The target is a DUF2442 domain-containing protein from Cytophagales, possibly just one domain of it. The binder is a nanobody, numbered sequentially rather than by an antibody scheme.

Target sequence: MKYERIPHITQILKVEPFKVTCLWNTGEVRVKEFEEDLKQWKADDYEMLLSLIDYDTFRYVSVGETGTLQWVNVPVTFTFDGETRTEPLDLDPIVLYETSKPLSAYRLVPVEEAA

Starting nanobody: QVQLVESGGGLVQAGGSLRLSCTASGRSLDNYAMAWFRQAPGKEREFLATVFWSTGKTYYMDSVKGRFTISRDKGKNTVYLQMDSLKPEDTAVYYCTASSGYAGGYKYWGQGTQVTVSS

The predicted pose of the binder on its target:
């Protein structure tokens, strides 16, 4: 879908209650927290996405073919050209990248312990 | 839930410039990526550029980098595509779109705005 220098996830490193740590094609490790996204999706009436509130659903996240996060266990339905299709939920990688934070934002760097 | 209206298309000579606008309504765009696509007759829809609304960070396809500039004006809820050094192969219908993280939000079609570049 995006064909040029767009950020893409290469690997999921860790899944925790409502956060996913990912390695990106930029070489960065970034953490995506979903609490604000769930609130925004509720406000946007994306009711099929609210199934992700259940961690037993959320934890089965994977990397899709487009280099983004997907949930094959969360089907979403849309209509195109008069035909209804159901596909796994997947996310926009640019929004994921821009709303994630570098891993370094989540830990204290020891000042004089690393000799 | 976001309504998008494109404008600013028209006829322009090769080498000329044109500025497209896309006005959004309905809700805050703080966590949205706004993007421009185009579709020439008989061709598949082509992604061009995107801007992340809250930070203004931009990404471009190499085919348009340096010629096209995406930007946004938060006060007017508007995203722009400034197109310079236009070529006849830029002739297409131009569409804007928005996504709040769900990739399906990039898949809808609006009416678009026609850009025609004469040689």
């Amino acid at each position: 879908m995006k064909y040029e220098r767009i950020p893409h996830i290469t690997q999921i490193l860790k899944v925790e209650p409502f956060k996913v740590t990912c390695l990106w094609n930029t070489g960065e490790v970034r953490v995506k927290e979903f609490e604000e996204d769930l609130k925004q999706w509720k406000a946007d009436d994306y009711e099929m996405l609210l199934s992700l509130i259940d961690y037993d659903t959320f934890r089965y996240v994977s990397v899709g073919e487009t280099g983004t996060l997907q949930w094959v266990n969360v089907p979403v339905t849309f209509t195109f050209d008069g035909e209804t299709r159901t596909e796994p939920l997947d996310l926009d990688p640019i929004v994921l990248y821009e709303t994630s934070k570098p891993l370094s934002a989540y830990r204290l760097v020891p000042v004089e312990e690393a000799a | 839930q976001v309504q998008l209206v494109e404008s600013g298309g028209g006829l322009v000579q090769a080498g000329g410039s044109l500025r497209l606008s896309c006005t959004a309504s309905g809700r805050s765009l703080d966590n949205y990526a706004m993007a421009w696509f185009r579709q020439a007759p008989g061709k598949e829809r082509e992604f061009l550029a995107t801007v992340f609304w809250s930070t203004g960070k931009t990404y471009y396809m190499d085919s348009v980098k340096g010629r096209f500039t995406i930007s946004r004006d938060k006060g007017k809820n508007t995203v722009y595509l400034q197109m310079d050094s236009l070529k006849p192969e830029d002739t297409a219908v131009y569409y804007c779109t928005a996504s709040s993280g769900y990739a399906g939000g990039y898949k809808y079609w609006g009416q678009g705005t026609q850009v025609t570049v004469s040689s």

The site spans the target's N-terminal loop, helical residues from Gln40 to Leu49 and Ile94 to Thr99, and strands and loops from Val76 to Asp92. Every structure here, and every gain, loss or tie, is a computed estimate, not a measurement. Each mutant is built on the running best and compared with it.

## Mutant 1

What do Arg27Glu, Tyr59Phe and Lys107Gly do together? In the binder, Arg27 forms a salt bridge with target Asp44, Tyr59 lies against target Ile6, Pro7 and Ile94 and hydrogen-bonds to Glu98, and Lys107 has no lasting contact.

Result: The mutant is less likely to bind, by the model, and has no reliable pose. Charge repulsion from target Asp44 may contribute.

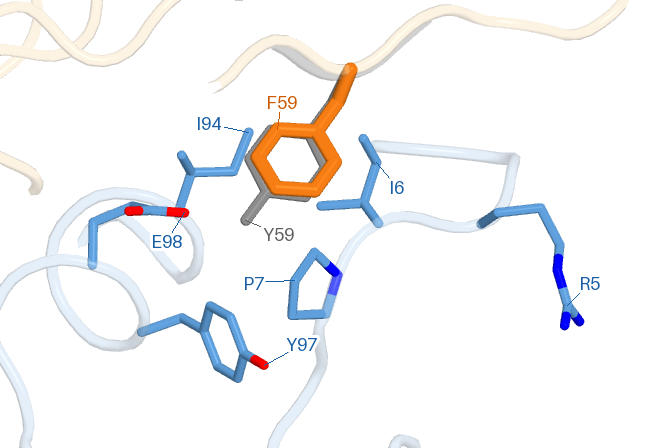
Tyr59Phe overlaid on the earlier pose, with the old side chain gray, the new one orange and target residues, including Ile94 and Glu98, blue. Each close-up shows one of several predicted models, with close polar atoms joined by dashes; the text goes by what most predictions agree on, which may be fewer bonds.

## Mutant 2

How do Ser100Arg and Tyr102Leu fare in CDR3? Ser100 hydrogen-bonds to target Trp41 and Asp44, while Tyr102 nestles among target Tyr46, Met48, Leu49, Val76 and Leu89.

Result: Binding is more likely, by the model, and this becomes the running best. Arg100 meets target Gln40 and Leu102 meets Met48. Elsewhere, binder Ala33 reaches target Ile94 and binder Lys57 pairs with target Glu4, so the gain may reflect a resettled interface.

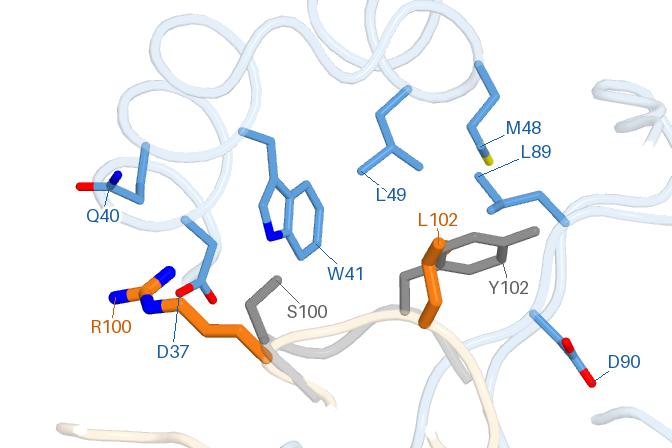
Tyr102Leu and Ser100Arg near target Gln40, Trp41 and Met48.

## Mutant 3

What about Lys57Asn alone? This CDR2 lysine forms a salt bridge with target Glu4.

Result: The model finds binding far more likely, and the change is kept. Asn57 rests against target Glu98 and hydrogen-bonds to it, and binder Thr55 adds another hydrogen bond there. The shorter side chain probably lets CDR2 settle around that carboxylate.

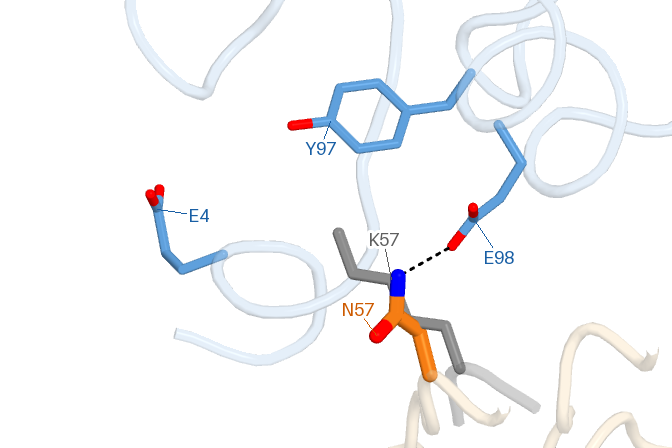
Lys57Asn with target Glu4 and Glu98.

## Mutant 4

What follows from Arg27Lys with Thr55Gly? Arg27 now only grazes target Gln40 and Asp44, while Thr55 hydrogen-bonds to target Glu98.

Result: This pair is far less likely to bind, by the model. Lys27 makes a salt bridge with target Asp44, but Gly55 holds nothing. Losing the threonine hydroxyl is a plausible cause.

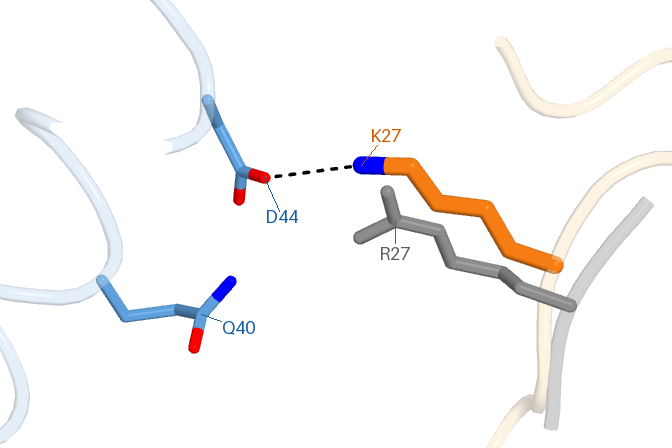
Arg27Lys with target Gln40 and Asp44.

## Mutant 5

How does the binder respond to Tyr59Arg and Tyr106His? Tyr59 covers target Pro7, Ile94 and Glu98, hydrogen-bonding to the last. Tyr106 leans on target Val76.

Result: The modelled chance of binding falls sharply. His106 retains target Val76, but Arg59 touches only target Pro7 and Tyr97, and binder Thr55 loses its hydrogen bond. Arginine may be a poor cover for hydrophobic Ile94.

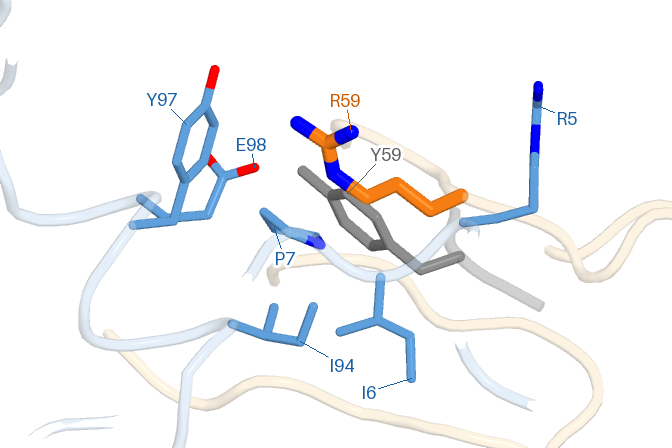
Tyr59Arg with target Pro7, Ile94, Tyr97 and Glu98.

## Mutant 6

And Tyr59Phe with Ser99Asn? Tyr59 spans target Pro7, Ile94 and Glu98, and Ser99 in CDR3 sits against target Asp92.

Result: By the model, binding is much less likely. Phe59 touches target Tyr3 and Ile94 but leaves Pro7 and Glu98, and Asn99 only brushes the target. Without its hydroxyl the ring may slip, though either change could be responsible.

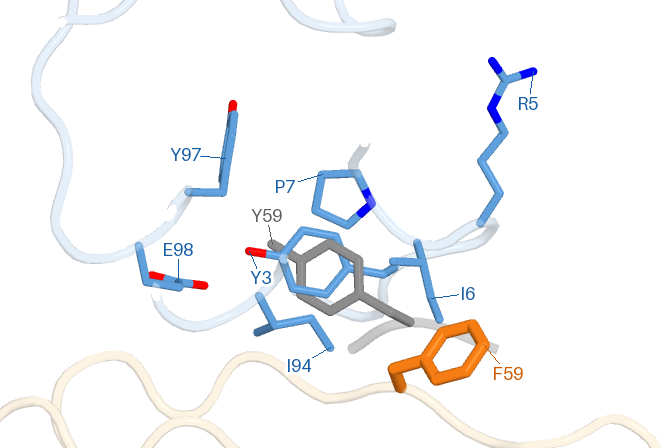
Tyr59Phe with target Tyr3, Pro7, Ile94 and Glu98.

## Mutant 7

What does Lys107Phe do? In the running best, this CDR3 lysine forms a salt bridge with target Asp92.

Result: The mutant is about as likely to bind, by the model, and is not kept. Phe107 hardly reaches Asp92, while binder Tyr108 gains a hydrogen bond to target Tyr46. The salt bridge seems dispensable, or its loss is offset.

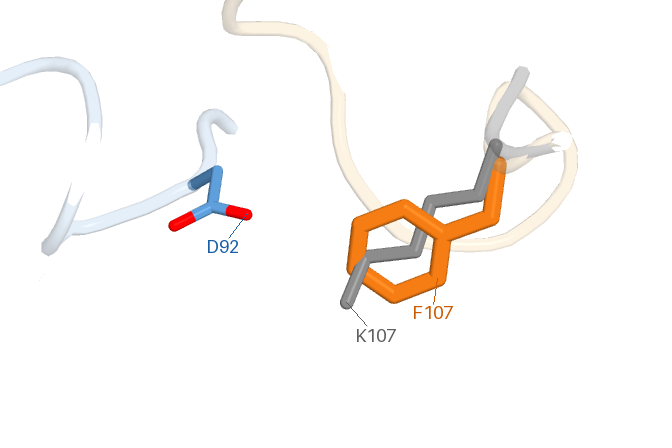
Lys107Phe with target Asp92.

## Mutant 8

What comes of Arg27Trp, Phe52Leu and Lys107Trp? Arg27 skims target Gln40 and Asp44, Phe52 in CDR2 presses on target Val95 and Glu98, and Lys107 pairs with target Asp92.

Result: The model rates binding far less likely and cannot place the binder with confidence. Added bulk or the lost phenyl ring could be the cause.

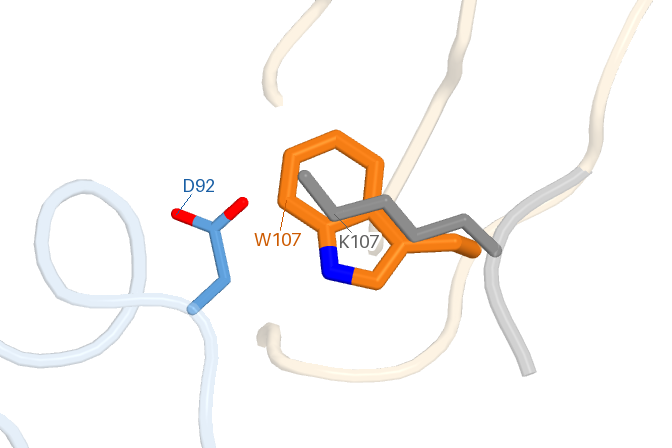
Lys107Trp overlaid on the earlier pose, near target Asp92.

## Mutant 9

How does Tyr59Ile fare? It replaces the ring that lies across target Pro7, Ile94 and Glu98.

Result: Binding becomes far less likely in the model, with no dependable pose. Hydrophobicity alone seems insufficient, perhaps because a short, branched side chain cannot span loop and helix.

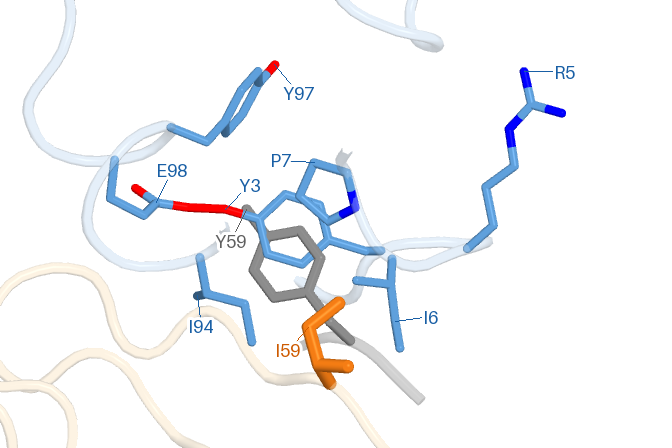
Tyr59Ile with target Pro7, Ile94 and Glu98.

## Mutant 10

What happens with Phe52Val and Gly101Ser? Phe52 contacts target Val95 and Glu98, and Gly101 shares a backbone hydrogen bond with target Asp92.

Result: This mutant is much less likely to bind, by the model, and its position is uncertain. Valine may leave a gap, and serine may crowd a close backbone approach.

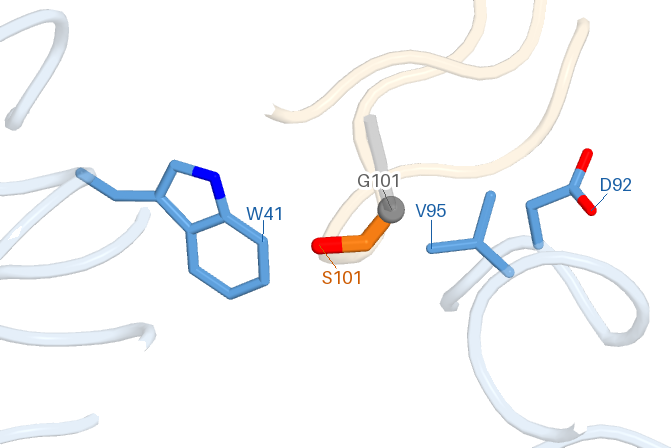
Gly101Ser with target Trp41, Asp92 and Val95.

## Mutant 11

What about Phe52Arg and Ser99Tyr? Phe52 rests on target Val95 and Glu98, and Ser99 on target Asp92.

Result: The predicted likelihood of binding drops steeply, and no convincing pose emerges. Arginine could in principle pair with Glu98, but probably suits Val95 poorly. Tyrosine's bulk may also matter.

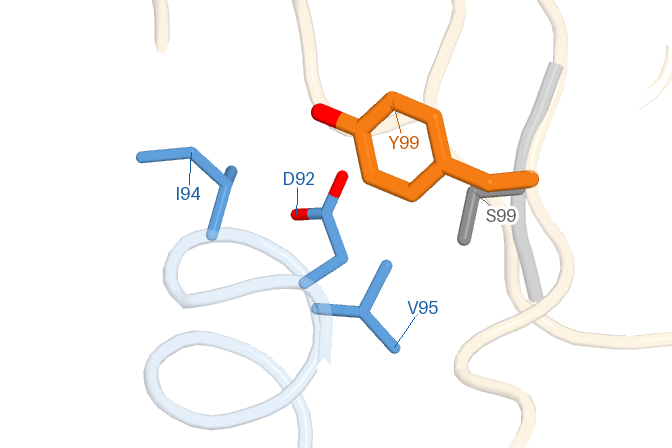
Ser99Tyr overlaid on the earlier pose, near target Asp92, Ile94 and Val95.

## Mutant 12

How do Asn57Ser and Leu102Tyr compare? Asn57 touches and hydrogen-bonds to target Glu98. Leu102 now sits among target Trp41, Tyr46 and Leu49.

Result: Together they make binding far less likely, by the model. Ser57 keeps only the hydrogen bond, Tyr102 misses target Trp41, and binder Ala103 stops packing against target Asp90 and Leu91. The larger ring may displace CDR3.

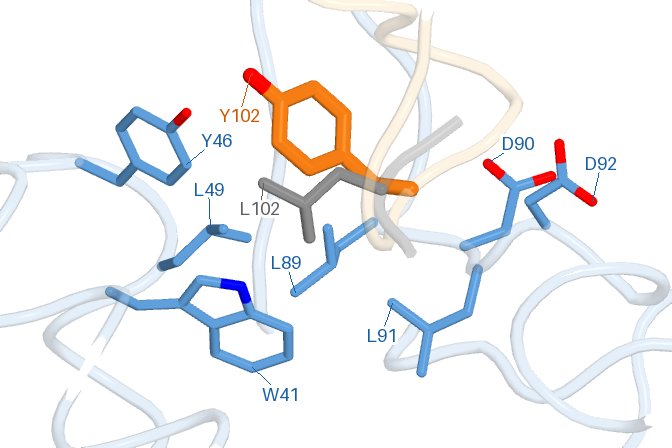
Leu102Tyr with target Trp41, Tyr46, Leu49, Asp90 and Leu91.

## Mutant 13

What is the effect of Tyr59His? The tyrosine touches target Pro7 and Ile94 and hydrogen-bonds to Glu98.

Result: The model makes this mutant far less likely to bind. His59 keeps Pro7 and Ile94 but loses Glu98, suggesting that the smaller ring lacks reach.

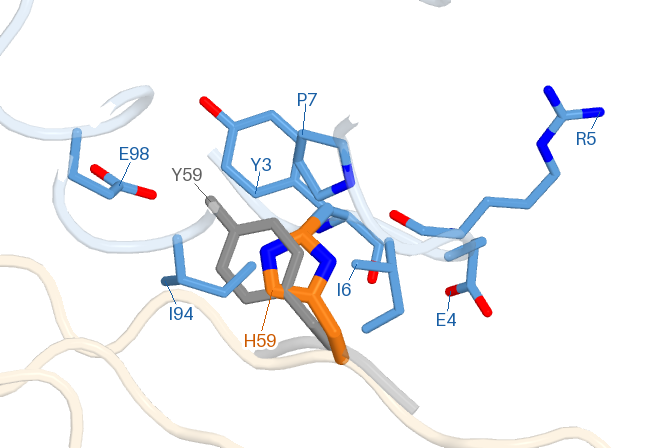
Tyr59His with target Pro7, Ile94 and Glu98.

## Mutant 14

And Phe52Leu by itself? The phenyl ring lies on target Val95 and Glu98.

Result: Binding is far less likely, by the model, and no pose is trustworthy. This helix face appears to need a broad, flat side chain, which could also explain mutants 8, 10 and 11.

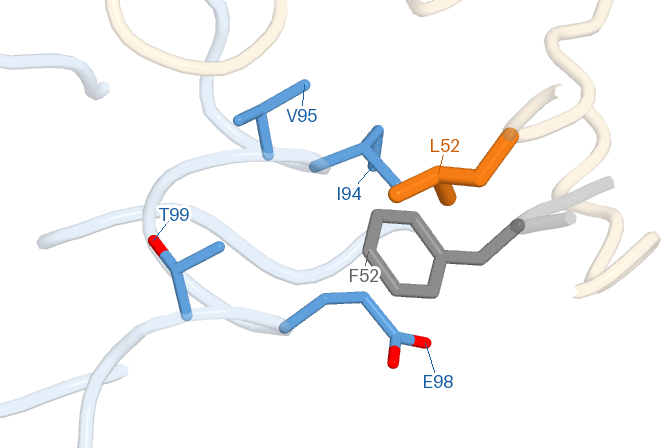
Phe52Leu with target Ile94, Val95, Glu98 and Thr99.

## Mutant 15

What do Thr55Asn, Ser99Tyr and Tyr106Phe bring? Thr55 hydrogen-bonds to target Glu98, Ser99 touches target Asp92, and Tyr106 touches target Val76.

Result: The modelled chance of binding is much lower. Asn55 and Tyr99 keep their partners, Phe106 shifts to target Phe80, and binder Ala33 leaves target Ile94. These modest shifts do not clearly explain so large a drop.

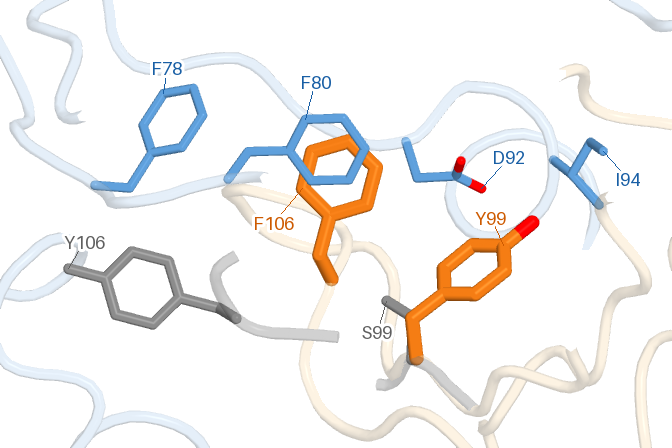
Tyr106Phe and Ser99Tyr, with the old binder overlaid on the new pose, near target Phe80 and Asp92.

## Mutant 16

How do Phe52Arg, Asn57Gly and Arg100Lys fare? Phe52 meets target Val95 and Glu98, Asn57 hydrogen-bonds to Glu98, and Arg100 grazes target Asp37, Gln40 and Val95.

Result: By the model, the trio is far less likely to bind, with no settled pose. Removing two CDR2 contacts with the helix probably matters most.

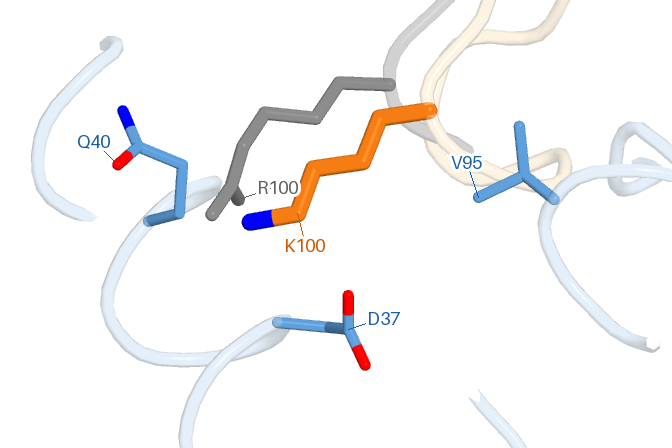
Arg100Lys overlaid on the earlier pose, near target Asp37, Gln40 and Val95.

## Mutant 17

What follows from Tyr59Trp, Arg100Asn and Gly104Ala? Tyr59 covers target Pro7, Ile94 and Glu98. Arg100 only skims target Asp37, Gln40 and Val95, as Gly104 does Phe78 and Asp90.

Result: The mutant is more likely to bind, by the model, and becomes the running best. Trp59 lacks tyrosine's hydrogen bond but adds target Ile6 and Tyr97 to its contacts. Ala104 makes a backbone hydrogen bond to target Asp90, while Asn100 touches little. Broader packing and a steadier CDR3 may both help, though no change is isolated.

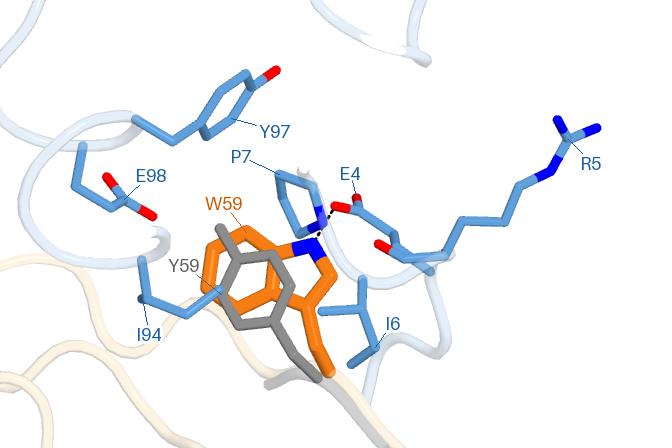
Tyr59Trp with target Ile6, Pro7, Ile94, Tyr97 and Glu98.

## Mutant 18

What about Thr50Gly, Thr55Asn and Gly105Asn? Thr50 rests on target Ile94, Thr55 touches and hydrogen-bonds to target Glu98, and Gly105 brushes target Phe78.

Result: Binding is much less likely in the model. Gly50 nearly loses Ile94, Asn55 keeps only the hydrogen bond, and Asn105 grazes target Asp90, whose bond to binder Ala104 disappears. Both loops may be loosened.

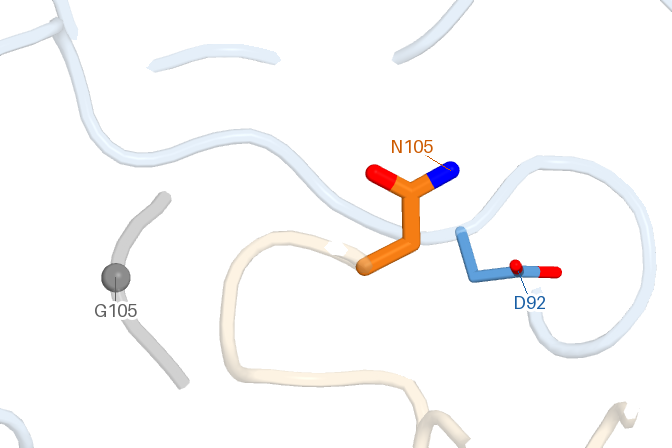
Gly105Asn, with the old binder overlaid on the new pose, near target Asp92.

## Mutant 19

What do Thr50Glu and Tyr106Arg do? Thr50 contacts target Ile94, and Tyr106 now lies among target Tyr46, Leu49, Val76 and Leu89.

Result: The pair is less likely to bind, by the model. Glu50 keeps Ile94 but brings its negative charge near target Asp92. Arg106 forms a salt bridge with Asp92, which apparently cannot offset that repulsion and the lost aromatic packing.

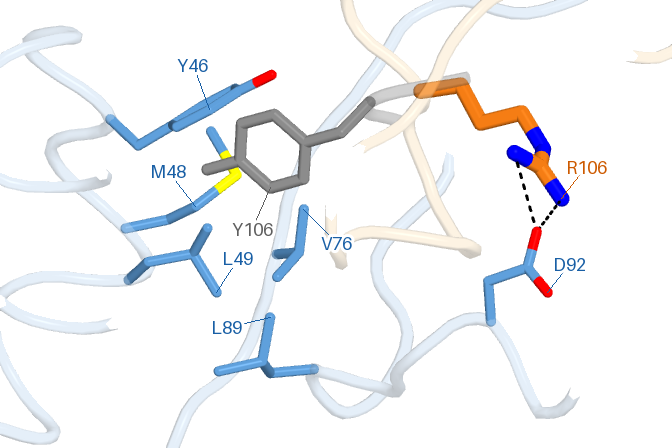
Tyr106Arg with target Tyr46, Leu49, Val76, Leu89 and Asp92.

## What the target wants

The overall best is mutant 17, carrying Lys57Asn, Tyr59Trp, Ser100Asn, Tyr102Leu and Gly104Ala. It has a confidently predicted interface and, by the model, is far more likely to bind than the starting nanobody.

Final sequence: QVQLVESGGGLVQAGGSLRLSCTASGRSLDNYAMAWFRQAPGKEREFLATVFWSTGNTWYMDSVKGRFTISRDKGKNTVYLQMDSLKPEDTAVYYCTASNGLAAGYKYWGQGTQVTVSS

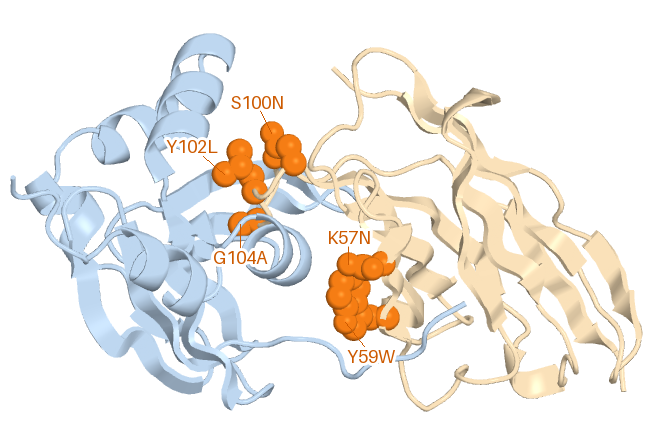
The final complex, with the target pale blue, the binder pale orange and side chains that differ from the start as orange spheres.

Along the target helix from Ile94 to Glu98, the predictions favor phenylalanine at binder position 52 and a large aromatic at 59, tyrosine or tryptophan, that also reaches the N-terminal loop. Short polar side chains, Thr55 and Asn57, hydrogen-bond to target Glu98, and Thr50 rests on target Ile94.

In CDR3, the favored design keeps Ser99, Gly101, Ala103 and Ala104 small, with the last three making backbone hydrogen bonds to target Asp90 or Asp92. Leu102 and Tyr106 cover the hydrophobic patch around target Tyr46 and Leu49.

The predictions argue against leucine at 52 and isoleucine or histidine at 59. With less certainty, since these changes come in groups, they also disfavor bulk at 99, glycine at 50 or 55, and acids near target Asp44 or Asp92. Trading packing or hydrogen bonds for a salt bridge brings no predicted benefit.